User: The target is a DUF1491 family protein from Hyphomicrobiales: MSTSRGLGTDFDRWLGKLFRKGPFTVLIVLVKITEPKVEPLRSTFVHVVGSEIDWGDIVLMLRGAGVSWDGAAFFPTRDEAGGLVPDELARQRLRELEGALREDRLVLNKGAFFDVWGRNLEVREA

The starting design is a 76-residue minibinder: MRARYYSRSGRELLSVGFEDDDDEPTDQPFRLSDGSERSARLAWRDLVDLASELRSRGFAVLRIDGEEVVVSLVRR

In silico complex, binder last:
Amino acid sequence: MSTSRGLGTDFDRWLGKLFRKGPFTVLIVLVKITEPKVEPLRSTFVHVVGSEIDWGDIVLMLRGAGVSWDGAAFFPTRDEAGGLVPDELARQRLRELEGALREDRLVLNKGAFFDVWGRNLEVREA
Amino acid sequence: MRARYYSRSGRELLSVGFEDDDDEPTDQPFRLSDGSERSARLAWRDLVDLASELRSRGFAVLRIDGEEVVVSLVRR
Repeated sequence: MSTSRGLGTDFDRWLGKLFRKGPFTVLIVLVKITEPKVEPLRSTFVHVVGSEIDWGDIVLMLRGAGVSWDGAAFFPTRDEAGGLVPDELARQRLRELEGALREDRLVLNKGAFFDVWGRNLEVREA
Repeated sequence: MRARYYSRSGRELLSVGFEDDDDEPTDQPFRLSDGSERSARLAWRDLVDLASELRSRGFAVLRIDGEEVVVSLVRR
């Protein structure tokens, strides 16, 4: 069984590690990168309830946002019991994240940030 | 509001949350079974519902103007 781990994208490895603790909620921010700018385009939240997900699944799902994006940042969150965050709280946390991003683009580095190929990215100061 | 993304065996993998205002359809490109390309207007939730078929089977059936057509995703 030397198959799936280590062969996936950076995202796939990251997701696999997180799901070891069970299902979780993740806040997702899609961005456009036009050097030196990084512009938030859309955001959503997703409950990850199964582990057999790869970057291709995520990209396919995110096409529904209807925007051309260059990167996606993932901010995992769990409730006090270590599980899914209720929808109302997830929306509240997403709005707070959006506010923080308006003040400081470096907040993207506090999440797990990936390019369109599922490879790690970092935001640098201009 | 939510849309759910399923494995081939029908097990839920993702549950995608939306704001009430996020229902606006967008143009999504698809390849028809005859090889031609066509855009359809889909809300995000509708695309998530379609995505499980597209990933597992490589194609899906999409209803456009009362007509069912077989589609696949267009390589961007």

Where do they meet?

Model: Every structure and outcome here is computed, not measured. The binder's second strand pairs with the target's strand around Phe45 and His47. Its first helix lies against the target's helix from Asp57 to Ala65, with binder Trp44 reaching between target strand and helix. Each candidate is compared with the parent sequence, the best so far, and its swaps carry forward only if it improves on that.

User: What does Y5K do?

Model: The modelled interaction gets much weaker. Tyr5, in the binder's first strand, hydrogen-bonds to target Asp57 and rests against it. Lysine could in principle pair with aspartate, but the candidate has no reliable placement, suggesting that charge cannot replace the ring.

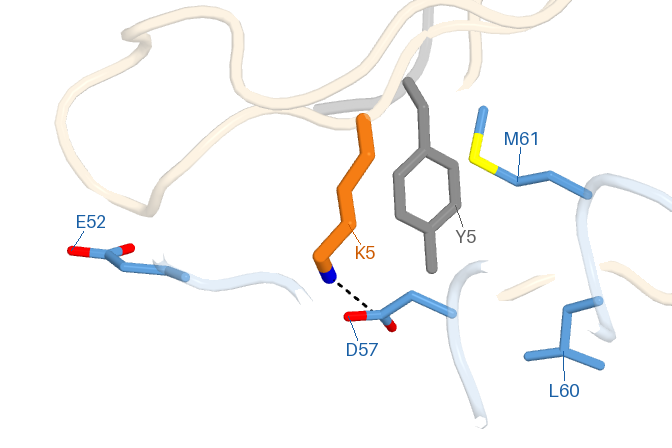
Y5K near target Glu52, Asp57, Leu60 and Met61, with the old side chain gray, the new orange and the target's residues blue. The close-ups each come from a single predicted structure, whose polar contacts are dashed; the text goes by what most predictions agree on, which may be fewer bonds.

User: And E19V with R55M?

Model: The calculation disfavors them. Binder loop residue Glu19 only grazes target Arg91, but helical Arg55 forms salt bridges with target Asp54 and Asp57. Losing that charge is a plausible cost, though neither swap is isolated and the new arrangement is uncertain.

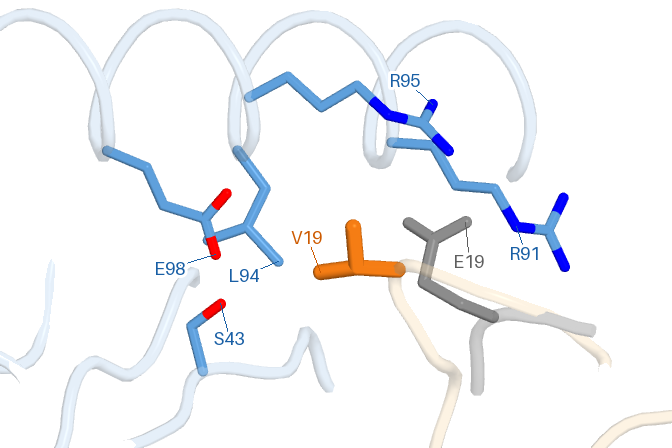
E19V near target Arg91 and Arg95.

User: What about T26S with R63S?

Model: This candidate is less likely to bind, by the model, and has no clear docking position. Serine lacks the methyl group of binder Thr26, which leans on target Gly66 from the third strand. Binder Arg63 has no lasting target contact, but either swap could matter.

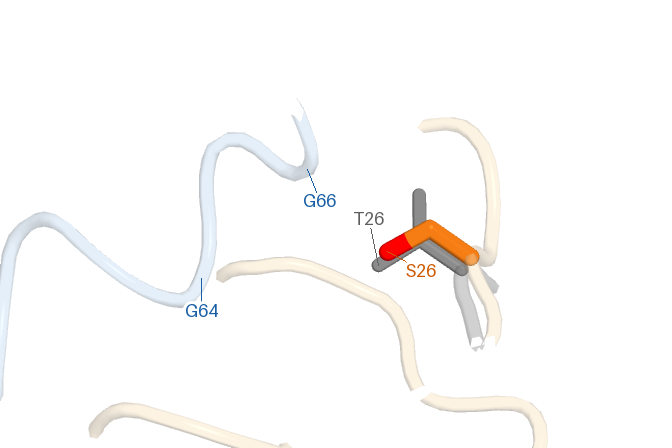
T26S beside target Gly64 and Gly66.

User: How do E12D and Q28L fare?

Model: They weaken the modelled interaction. Binder Glu12 lies against target Val49, and binder Gln28 hydrogen-bonds to target Arg63's backbone. Aspartate has less reach and leucine's side chain cannot make that bond, though no dependable structure confirms either explanation.

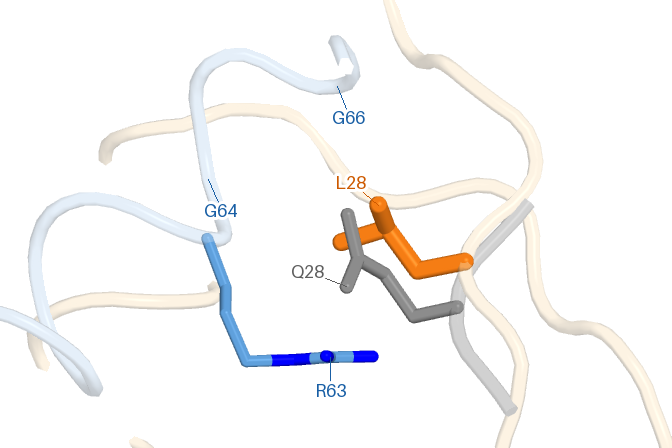
Q28L near target Arg63, Gly64 and Gly66.

User: And Q28Y alone?

Model: It is disfavored by the calculation, with its placement unresolved. Tyrosine can hydrogen-bond, but glutamine's flexible amide probably reaches the target backbone more easily from the third strand.

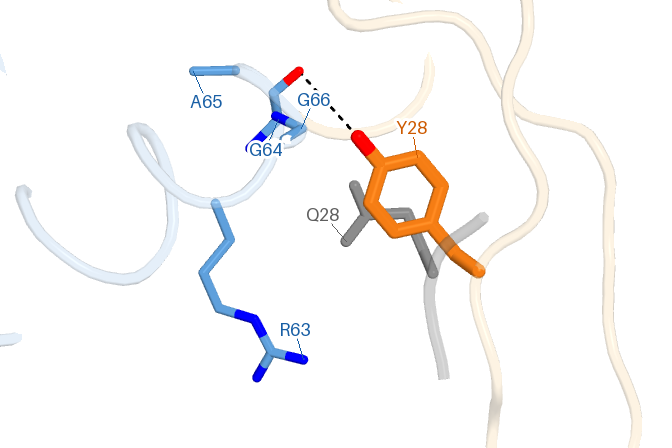
Q28Y beside target Arg63 through Gly66.

User: What happens with E12L and E19D?

Model: The modelled interaction gets stronger, and this becomes the parent sequence. Both loop positions keep their partners: binder Leu12 touches target Val49, and binder Asp19 skims target Arg91. Leucine may suit the nonpolar valine better than glutamate does, but the swaps' effects cannot be separated.

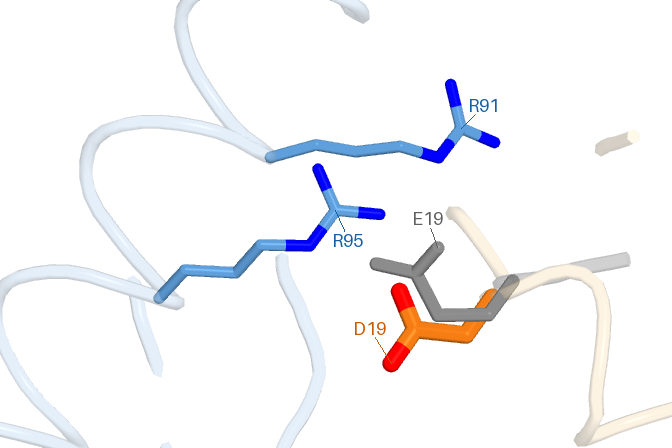
E19D near target Arg91 and Arg95.

User: And L13V with R76E?

Model: The calculation favors them, so both carry forward. Binder Val13 keeps the backbone hydrogen bonds to target Val49 and Gly50, while binder Ser7 and Ser9 gain hydrogen bonds to target Glu52. Valine's preference for strands may help. Binder position 76 makes no stable target contact either way, although its charge reverses.

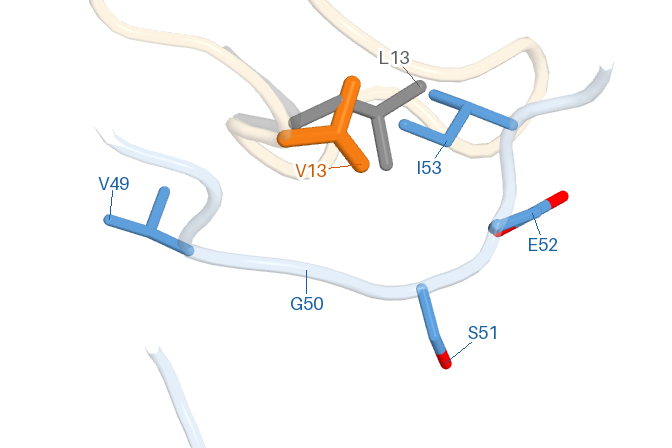
L13V beside target Val49 through Ile53.

User: What about T26Y with V48Y?

Model: Binding is far less likely, by the model, and no convincing complex emerges. Binder Thr26 meets target Gly66, and Val48 on the binder's helix meets target Met61. There may be too little room for one or both rings.

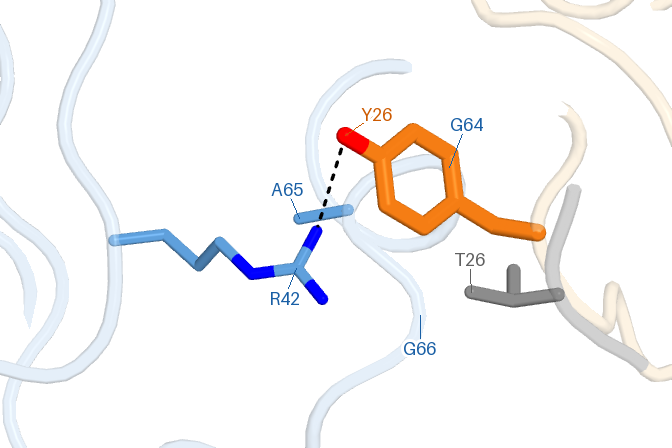
T26Y near target Arg42 and Gly64 through Gly66.

User: And R2P with Y5K?

Model: The calculation strongly disfavors the pair and cannot place it reliably. Proline removes the charge that pairs binder Arg2 with target Asp87 and may distort the first strand. Y5K is already very costly alone, so proline's share is unknown.

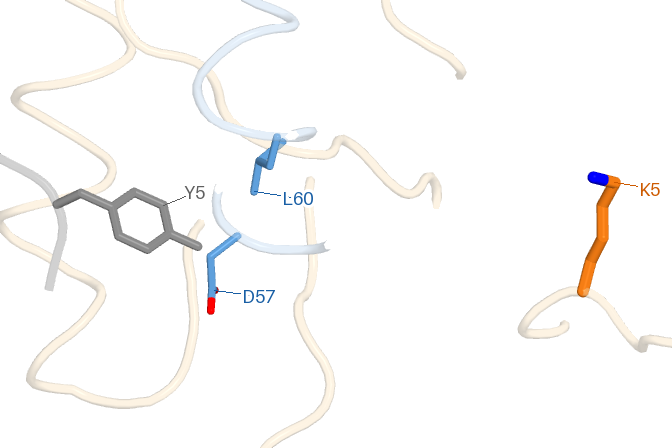
Y5K laid onto the parent's pose, near target Asp57 and Leu60.

User: How do M1Q and S15V do?

Model: The modelled interaction gets far weaker, leaving the geometry uncertain. Binder Met1 only brushes target Arg91, whereas binder Ser15 pairs backbones with target His47 and lies against it. Branched valine might crowd that pairing, though M1Q could contribute.

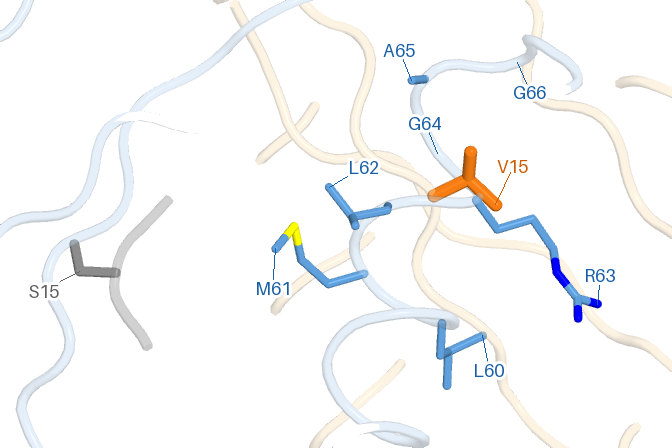
S15V laid onto the parent's pose, with target Leu60 through Gly66.

User: What about A40R with E76R?

Model: By the model, this candidate is less likely to bind. Neither binder position, in the fourth strand and at the chain's end, holds a target contact before or after. Binder Asp19 even gains a salt bridge to target Arg95, so the contacts do not explain the result.

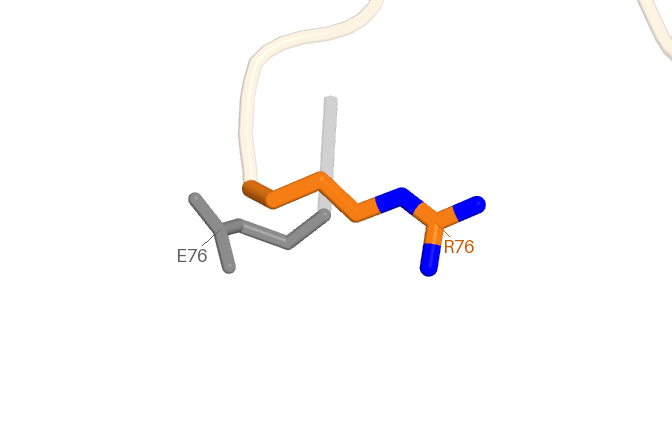
E76R with the old binder laid onto the new pose and no target residue close enough to draw.

User: And S7N with G17Y?

Model: They are heavily disfavored by the calculation. Binder Tyr17 contacts target Phe45 and Asp87 but loses glycine's backbone hydrogen bonds to target Thr44 and Phe45. Binder Asn7 bonds to target Glu52's backbone, while binder Ser9 and Phe18 lose their bonds to target Glu52 and Arg91. The ring may pry the paired strands apart.

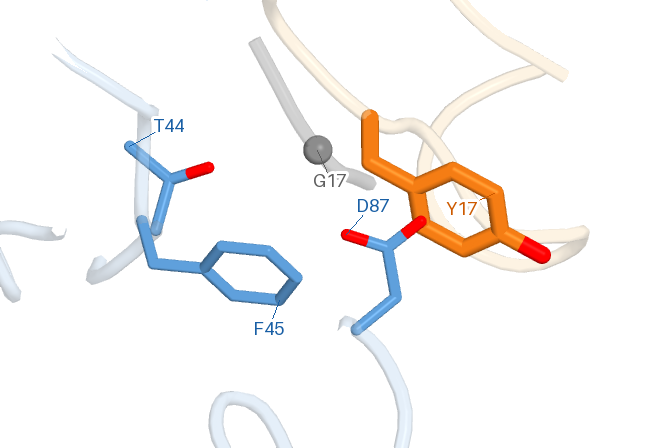
G17Y beside target Thr44, Phe45 and Asp87.

User: What do M1I and G17I do?

Model: They make binding much less likely, by the model, with no trustworthy arrangement. Binder Met1 hardly reaches the target, while Gly17 sits within the strand pairing. Both Gly17 replacements suggest that bulk fits poorly there, although neither comes alone.

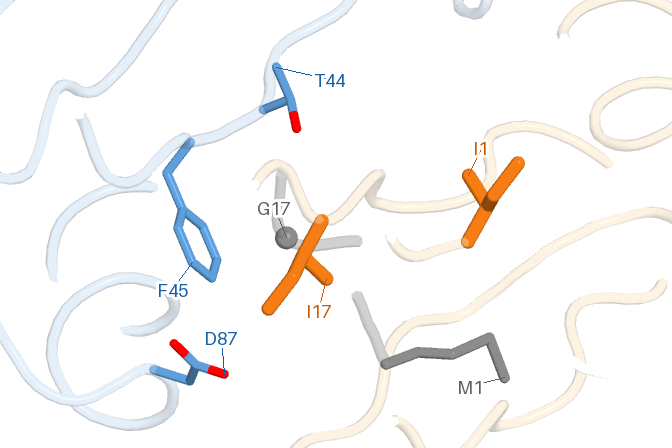
G17I and M1I with target Thr44, Phe45 and Asp87.

User: And L47Y?

Model: The modelled interaction strengthens, and the swap joins the parent sequence. On the binder's helix, Tyr47 keeps leucine's contacts with target Arg63 and Gly64 and also reaches target Leu60. The broad ring probably covers more of the target's helix, where glycine leaves room.

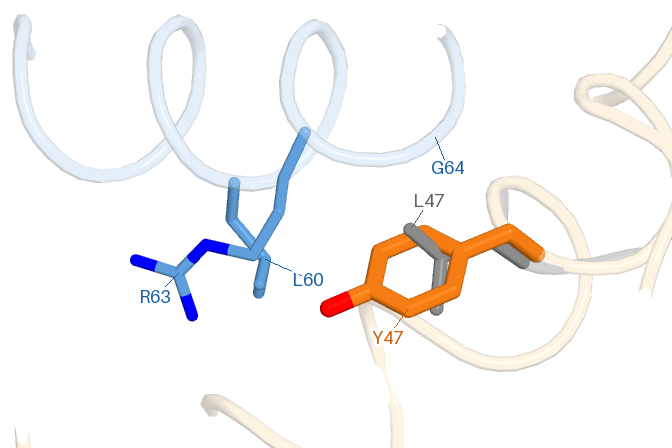
L47Y against target Leu60, Arg63 and Gly64.

User: What about D22W?

Model: The calculation disfavors it. This binder loop residue trades its salt bridge with target Arg42 for packing on target Arg42 through Thr44, Leu62 and Ala65, plus a hydrogen bond to Ser43's backbone. Among other shifts, binder Leu14 and Val16 lose contact with target Val46. The added surface apparently fails to repay the losses.

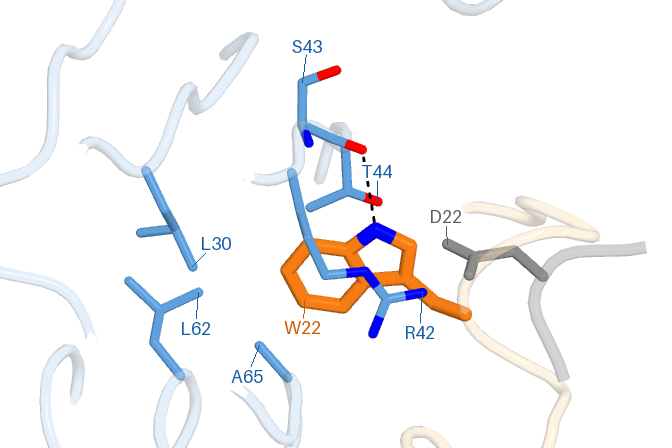
D22W among target Arg42, Ser43, Thr44, Leu62 and Ala65.

User: And F18Y with D22Y?

Model: The modelled interaction gets weaker. Binder Tyr18 keeps the backbone hydrogen bond to target Arg91, but binder Tyr22 scarcely meets target Arg42. The missing salt bridge is again a plausible cause.

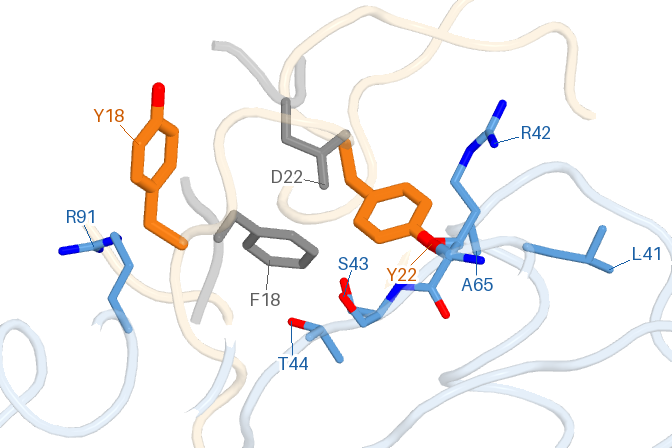
D22Y and F18Y with target Arg42, Thr44 and Arg91.

User: How does Y5F fare?

Model: It is about as likely to bind, by the model, so the parent sequence keeps Tyr5. Binder Phe5 loses the hydrogen bond to target Asp57 but lies against Asp57, Leu60 and Met61, while binder Arg55 loses its bridge to target Asp54. Set beside Y5K, this suggests the ring matters more than the hydroxyl.

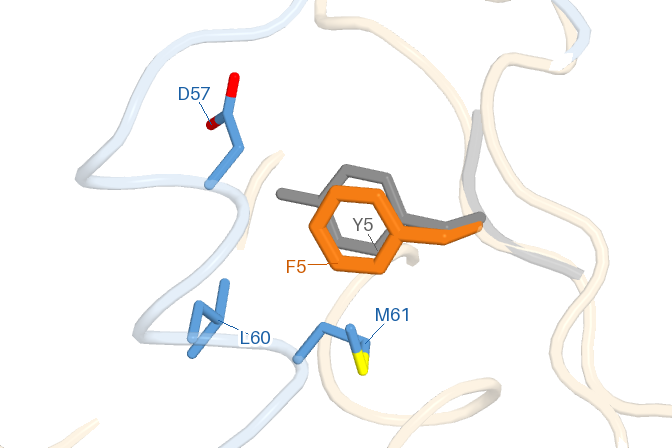
Y5F against target Asp57, Leu60 and Met61.

User: What about R2H with D22W?

Model: This candidate is disfavored by the calculation. Binder His2 hydrogen-bonds to target Asp87 in place of a salt bridge, and binder Trp22 again exchanges the bridge to target Arg42 for packing. Binder Gly17 also loses its bond to target Thr44. Charge pairing seems to suit these sites better.

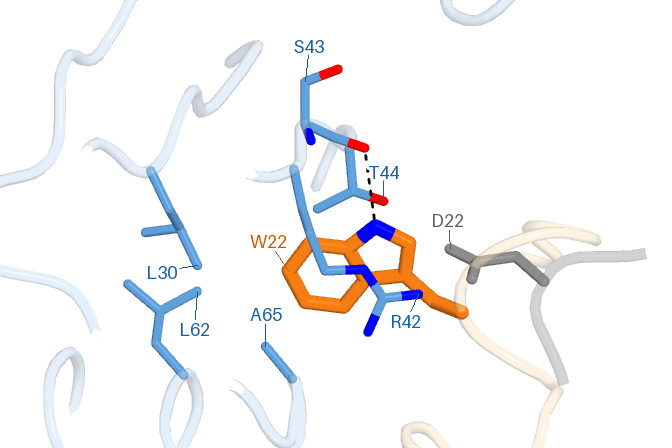
D22W near target Leu30, Arg42, Ser43 and Leu62.

User: And R8Y with S15A?

Model: The modelled interaction becomes much weaker, and the binder shifts position. Its loop residue Arg8 only grazes target Met1, while its Ser15 pairs with target His47; neither replacement holds a target contact. Alanine can make the same backbone bonds, so the cause of the shift is unclear.

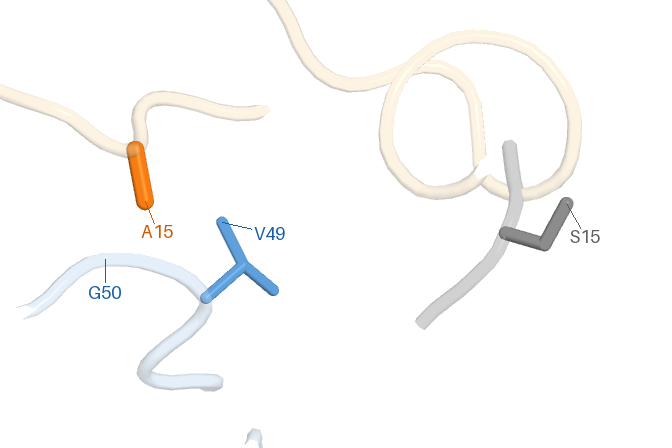
S15A with the old binder laid onto the new pose, near target Val49 and Gly50.

User: Which design is best overall?

Model: The one carrying E12L, L13V, E19D, L47Y and R76E. By the model, it is far more likely to bind than the start, and its confidently predicted interface includes a salt bridge from binder Asp19 to target Arg91.

Its sequence is: MRARYYSRSGRLVLSVGFDDDDDEPTDQPFRLSDGSERSARLAWRDYVDLASELRSRGFAVLRIDGEEVVVSLVRE

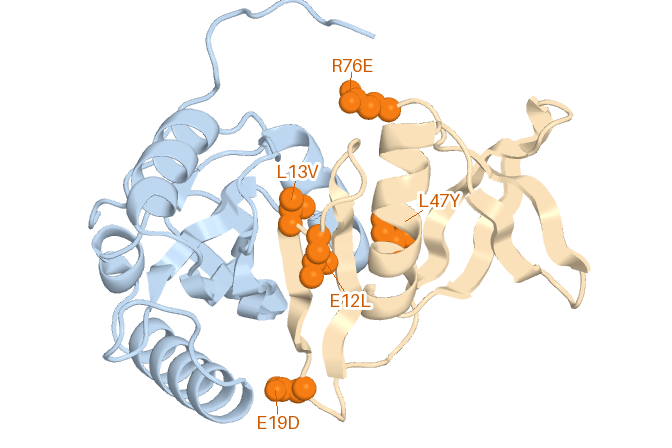
The final complex, with the target pale blue, the binder pale orange and side chains that differ from the start as orange spheres.

User: What does this target want from a binder?

Model: The predictions favor a binder strand paired along target Thr44 to Gly50, with nonpolar side chains at Leu12, Val13, Leu14 and Val16, and with Ser15 and Gly17 retained. Against the target's helix they favor aromatic rings at binder positions 5 and 47, alongside Trp44, compact Thr26 and Val48, and the amide of Gln28.

Around that core, the favored design pairs binder Arg2 with target Asp87, Asp22 with target Arg42, and Arg55 with target Asp54 and Asp57, while Ser7 and Ser9 hydrogen-bond to target Glu52. The predictions argue against lysine at binder position 5, trading the Asp22 salt bridge for a ring and, on the evidence of paired swaps, adding bulk at Gly17, Thr26 or Val48.